A nanobody against a bacterial anti-sigma factor antagonist

The surface this nanobody covers lies toward the C-terminal end of its target, a bacterial anti-sigma factor antagonist, where helices, loops and a strand bring greasy and charged side chains together. Every structure and binding outcome we discuss is a computed prediction, untested by experiment.

The target sequence is: MSTQPKRRGLEVEDHGEITVVNFIDKKILDEQSIQKIGEDLFSLVDELGRKKILINFSNVEYLSSAALGKFITLNKKVNASGGKLVMCNINDDIFEVFEITKLNKLFNILKDEQTGLQAF

The starting nanobody is: EVQLQESGGGLVQAGGSLRLSCAASGRTILVYDMGWFRQAPGKEREFVAEINSFRDRTYYADSVKGRFTISRDNAKNTVYLQMNSLKPEDTAVYYCAADEGQNDDEVYWGQGTQVTVSS

Numbering runs sequentially along each chain, without an antibody scheme. At the outset, the binder's CDR1 lies against the target's last helix, CDR2 covers target Phe95 and nearby acidic residues, and CDR3 reaches target Lys84. Each step makes one change to the best design so far and is compared with that design.

Step 1. We begin in CDR3 with Glu100 to Gln, at a residue that forms a salt bridge with target Lys84. Predicted binding is essentially unchanged, so Glu100 stays. Glutamine hydrogen-bonds to the same lysine. Binder Gln102 and Asn103 gain contacts, while binder Arg57 loses its bridge to target Asp92. A neutral polar partner seems enough for Lys84.

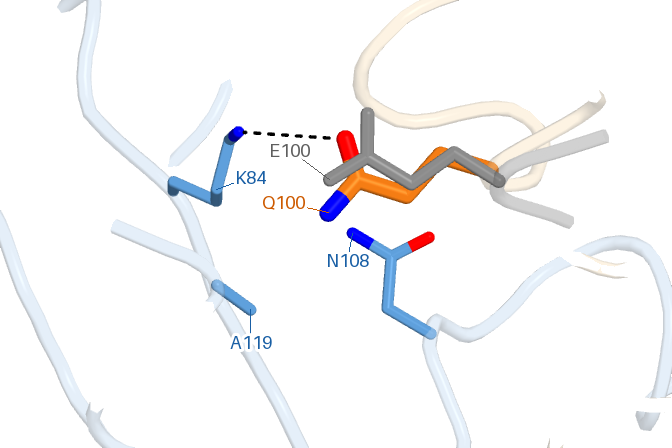
Glu100 to Gln beside target Lys84, Asn108 and Ala119, with the old side chain gray, the new one orange and target residues blue. Each close-up shows one of several predicted models, with close polar atoms joined by dashes; only those that persist from model to model count as bonds in the text.

Step 2. In CDR2, Arg55 pairs with target Asp92, and we change Arg55 to Thr. This reduces predicted binding. The model cannot place the variant reliably, perhaps because short, branched threonine offers neither the reach nor the charge of arginine.

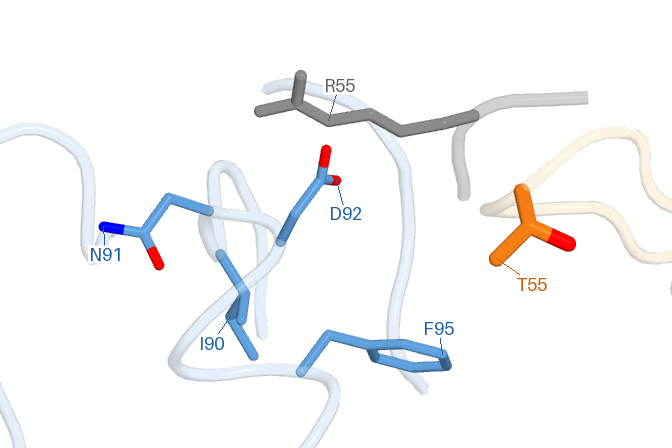
Arg55 to Thr, with target Asp92 and Phe95.

Step 3. Arg55 to Asn puts a neutral amide in place of the same partner for target Asp92. Predicted binding holds about level, and we keep arginine. Asparagine only grazes target Phe95. Binder Arg57 lets go of target Asp92 and Phe95, while binder Phe54 gains packing on target Leu110 and Lys111. Apparently a rearrangement can offset the lost charge.

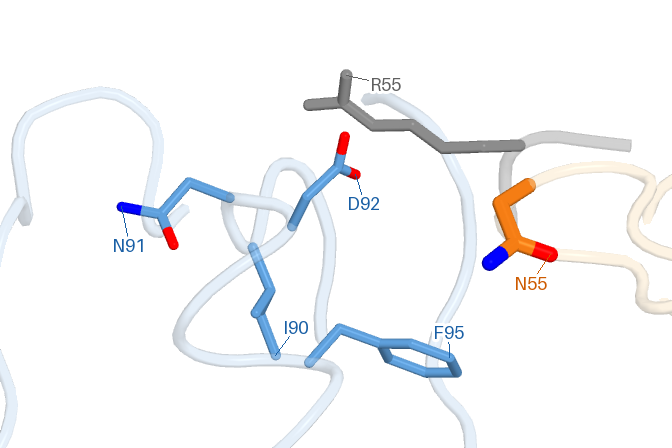
Arg55 to Asn, near target Asn91, Asp92 and Phe95.

Step 4. Next comes Arg55 to His, a ring replacing the side chain that bridges to target Asp92. Predicted binding is reduced, and the pose becomes uncertain. Histidine is shorter and mostly uncharged at neutral pH, so it probably substitutes poorly in that pair.

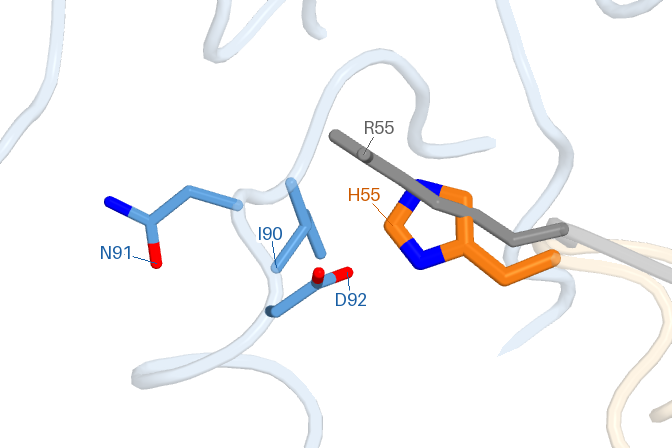
Arg55 to His, alongside target Ile90, Asn91 and Asp92.

Step 5. Over in CDR1, we change Val31 to Tyr. The valine nestles against target Leu110, Gln118 and Ala119. The result is reduced predicted binding, with no dependable placement. A space that suits valine may be too tight for an aromatic ring.

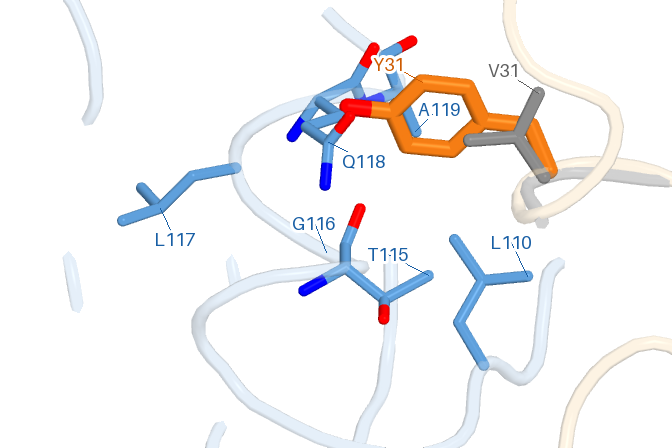
Val31 to Tyr, laid onto the earlier design's pose, with target Leu110, Gln118 and Ala119.

Step 6. Arg55 to Ala trims the partner of target Asp92 to a methyl group. Predicted binding is reduced here too, and the docking is unresolved. Alanine has no polar group to offer this acidic neighbourhood, which may be the difficulty.

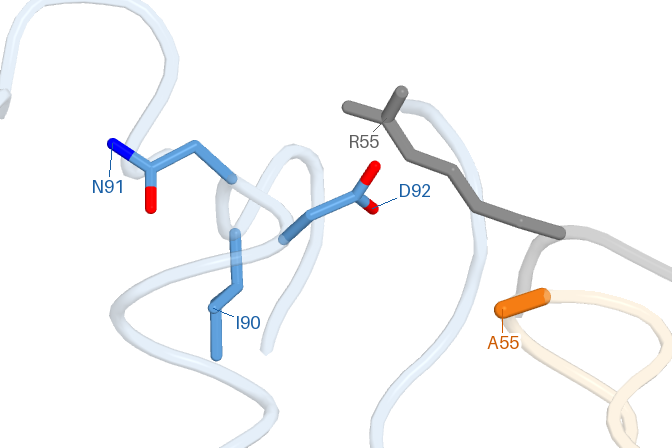
Arg55 to Ala, with target Ile90, Asn91 and Asp92.

Step 7. Ser53, in CDR2, lightly brushes target Ile109, Leu110 and Lys111, and the change is Ser53 to Ile. It reduces predicted binding and leaves the pose in doubt. Despite the greasy neighbours, there is probably little room here, and the serine hydroxyl may matter.

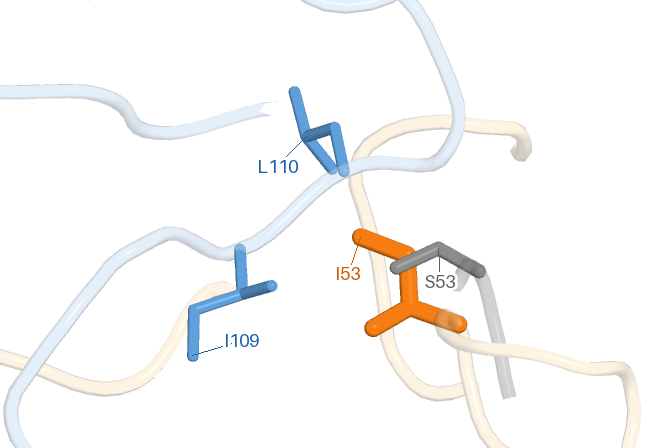
Ser53 to Ile, next to target Ile109 and Leu110.

Step 8. Next door, Phe54 rests on target Ile90, Phe95 and Ile109, and we try Phe54 to Ser. Predicted binding is about the same, so phenylalanine remains. Serine still touches target Phe95 and Ile109. Binder Arg55 takes over packing on Phe95 from binder Arg57, which also loses target Asp92. The loop seems able to adjust around a missing ring.

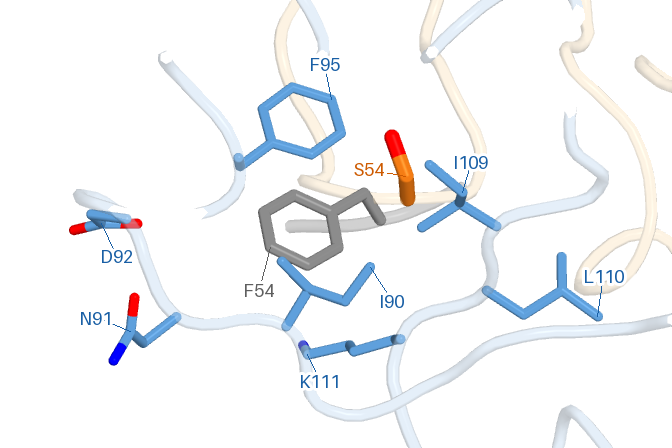
Phe54 to Ser, among target Ile90, Phe95 and Ile109.

Step 9. Glu100 to Leu places a hydrocarbon where the binder pairs with target Lys84. We see reduced predicted binding and no trustworthy pose. Glutamate and glutamine can both accept a hydrogen bond from the lysine, and leucine's inability to do so is a likely cause.

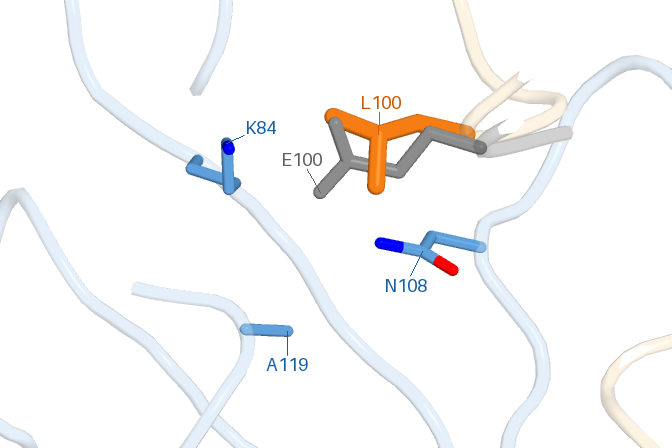
Glu100 to Leu, with target Lys84, Asn108 and Ala119.

Step 10. With Arg55 to Phe, an aromatic ring replaces the charge facing target Asp92. Predicted binding is reduced, and the model settles on no firm arrangement. A nonpolar ring is presumably a poor neighbour for a carboxylate.

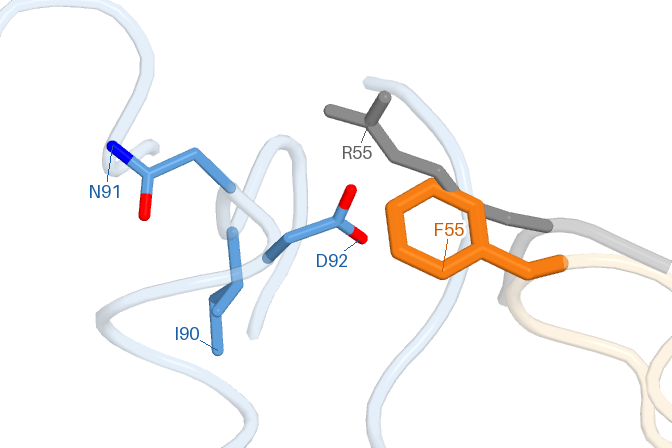
Arg55 to Phe, beside target Ile90, Asn91 and Asp92.

Step 11. Arg55 to Lys swaps the guanidinium that meets target Asp92 for an amine. Predicted binding improves, and this becomes the best design so far. Lysine makes the same salt bridge, so the contacts do not explain its advantage. Its slimmer tip may simply fit more easily.

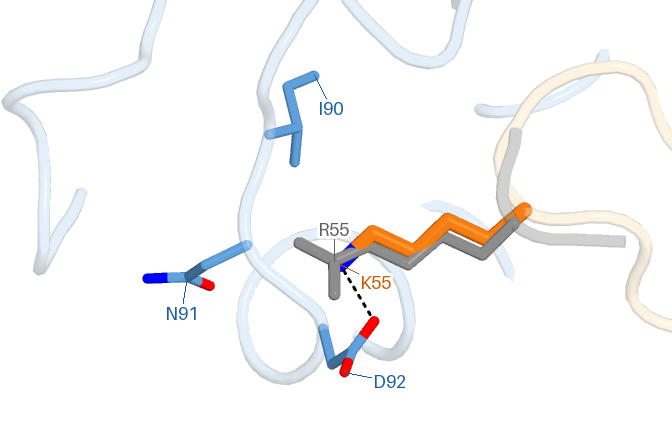
Arg55 to Lys, near target Ile90, Asn91 and Asp92.

Step 12. Carrying Lys55 forward, we change Asn52 to Thr, at a CDR2 residue in only glancing contact with target Phe95. Predicted binding is sharply reduced, with no credible pose. So slight a contact cannot account for that. Asparagine may instead help hold the loop's shape.

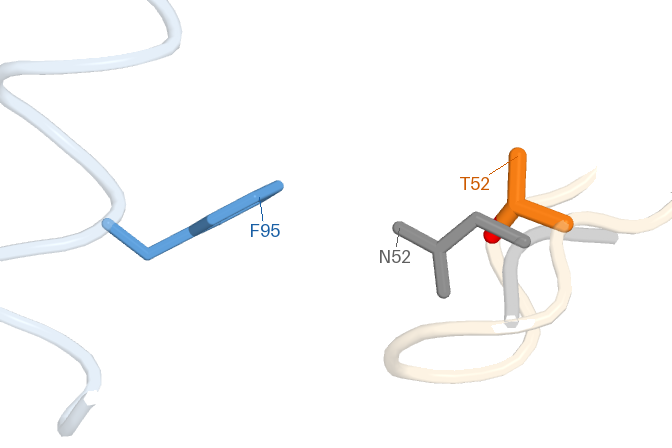
Asn52 to Thr, with target Phe95.

Step 13. Asp104 to Arg reverses a charge in CDR3, at a residue with no lasting hold on the target. This leaves predicted binding effectively unchanged, and aspartate is retained. Arginine just reaches target Asn79, which suggests a position at the rim of the interface.

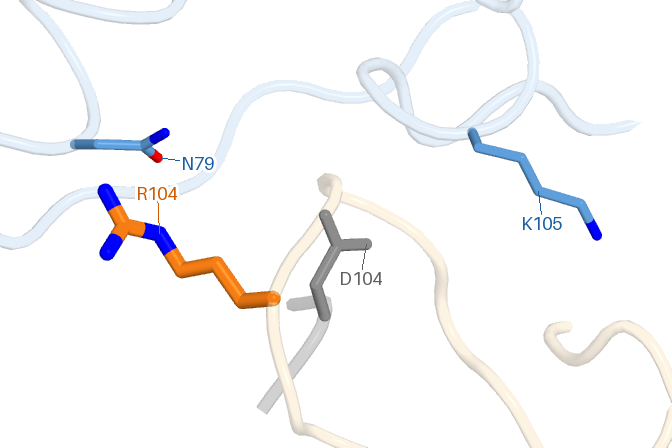
Binder Asp104 to Arg, with target Asn79 and Lys105.

Step 14. Phe54 to Tyr adds a hydroxyl to the ring lying on target Ile90, Phe95 and Ile109. Predicted binding is improved, and Tyr54 joins Lys55 in the best design so far. The packing survives, and tyrosine adds hydrogen bonds to the backbone of target Ile90, Asn91 and Asp92, and to the Asp92 side chain. Binder Gln102 also settles against target Asn108. The likely benefit is that one residue now serves both the greasy patch and its polar edge.

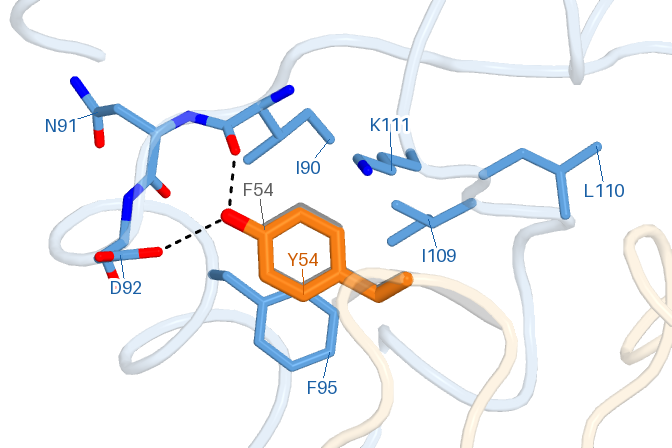
Phe54 to Tyr, among target Ile90, Asn91, Asp92, Phe95 and Ile109.

Step 15. In CDR3, Gly101 skims the target loop from Lys105 to Asn108, and we change Gly101 to Ser. Predicted binding is much as before, so glycine stays. Serine extends the light contact to target Asn104 and Ile109. There seems to be room for it, but little for it to grip.

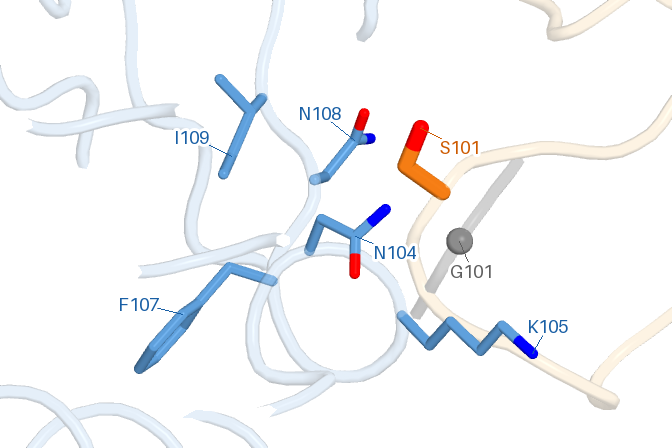
Gly101 to Ser, along target Lys105, Phe107, Asn108 and Ile109.

Step 16. Gln102 to Gly removes a CDR3 side chain that now leans on target Lys84 and Asn108. The change improves predicted binding, and we carry it forward with Tyr54 and Lys55. Glycine forms a main-chain hydrogen bond with the backbone of target Lys105. Its small size and flexibility probably let the two loops draw together.

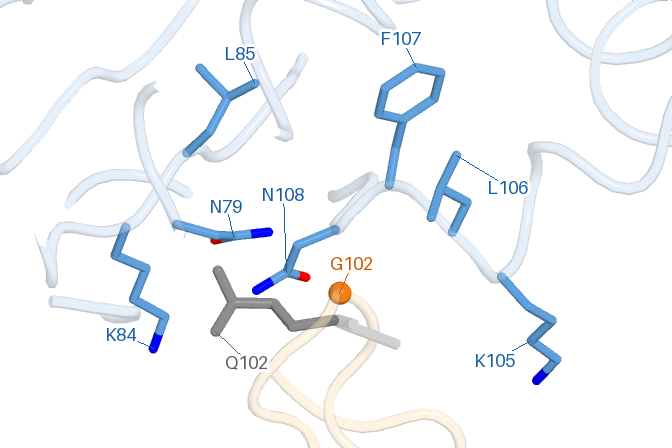
Gln102 to Gly, with target Lys84, Lys105 and Asn108.

Step 17. Asp104 to Asn neutralizes the binder residue that still has no steady partner on the target. Predicted binding is practically unchanged, and we keep aspartate. Asparagine finds no partner either. With acidic, basic and neutral residues faring alike, charge appears unimportant here.

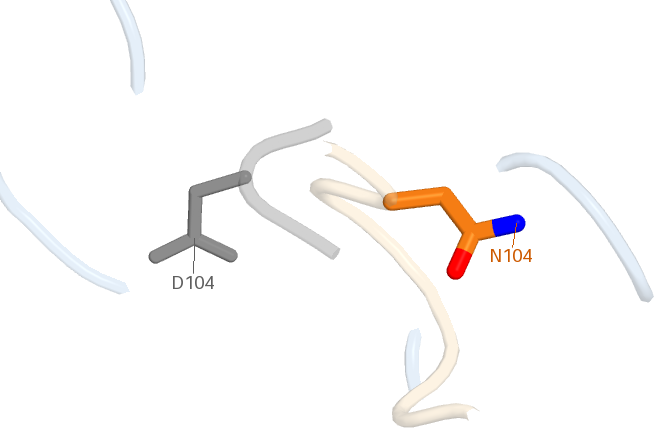
Binder Asp104 to Asn, with the old binder laid onto the new pose and no target residue close enough to draw.

Step 18. We return to CDR2 for Ser53 to Phe. By now the serine hydrogen-bonds to the backbone of target Ile109, and its own backbone bonds to that of target Lys111. Predicted binding is greatly reduced, and the complex cannot be modelled with confidence. Like isoleucine, phenylalanine lacks the hydroxyl and probably crowds a close approach between the chains.

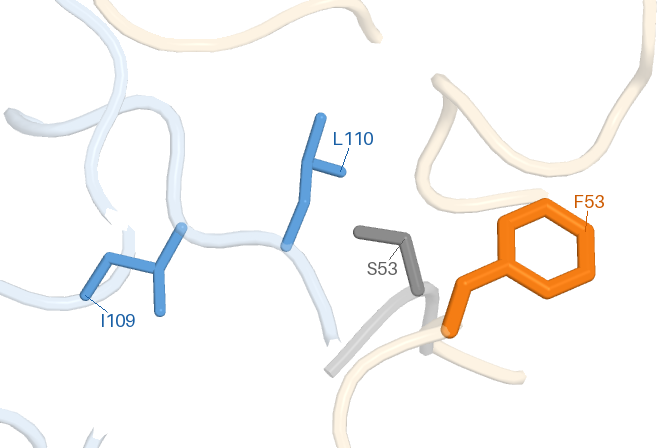
Ser53 to Phe, next to target Ile109 and Leu110.

Step 19. Asp33 to Lys reverses the charge of a CDR1 residue that forms a salt bridge with target Lys105. Predicted binding is reduced, so Asp33 stays. The new lysine only brushes target Asn104, and binder Gly102 loses its backbone bond to target Lys105. Repulsion between the lysines plausibly loosens this region.

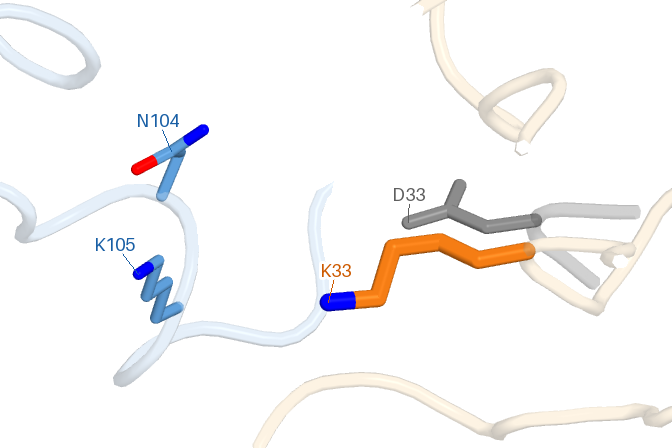
Asp33 to Lys, with target Asn104 and Lys105.

The best design overall carries Phe54 to Tyr, Arg55 to Lys and Gln102 to Gly. Its predicted binding is greatly improved over the start, and its interface is modelled with confidence.

Its sequence is: EVQLQESGGGLVQAGGSLRLSCAASGRTILVYDMGWFRQAPGKEREFVAEINSYKDRTYYADSVKGRFTISRDNAKNTVYLQMNSLKPEDTAVYYCAADEGGNDDEVYWGQGTQVTVSS

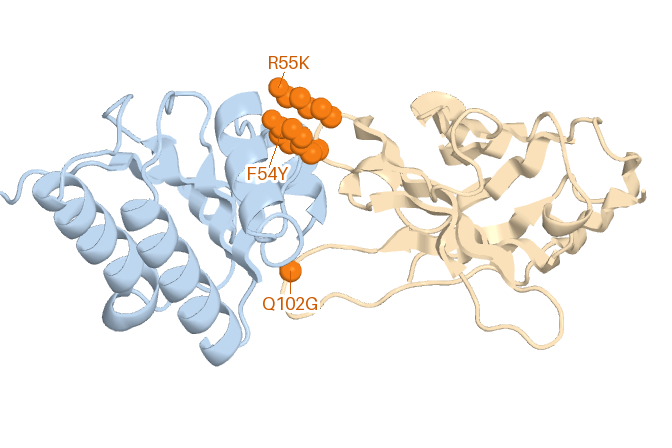
The whole final complex, with the target pale blue, the binder pale orange and the side chains that differ from the start as orange spheres.

So what does this target want? In CDR2, the predictions favor tyrosine at 54, covering target Ile90, Phe95 and Ile109 while bonding to the neighbouring backbone. They favor lysine at 55, facing target Asp92, along with a small serine at 53 and asparagine at 52. Binder Arg57 and Tyr59, never varied, engage target Glu99, and Arg57 also pairs with Asp92.

The target's lysines call for acidic or polar partners. In the model, binder Asp33 and Glu50 meet Lys105, and binder Glu100 meets Lys84, where glutamine also serves. Compact Val31 suits the last helix, and glycines at 101 and 102 hydrogen-bond through their backbone to target Asn108 and Lys105. Binder position 104 is tolerant.

The predictions disfavor bulk at binder positions 31 and 53, threonine at 52, positive charge at 33 and a greasy residue at 100. At 55, threonine, histidine, alanine and phenylalanine all fare poorly, though asparagine is tolerated. Above all, they favor matching the target's charges and leaving room to reach its exposed backbone.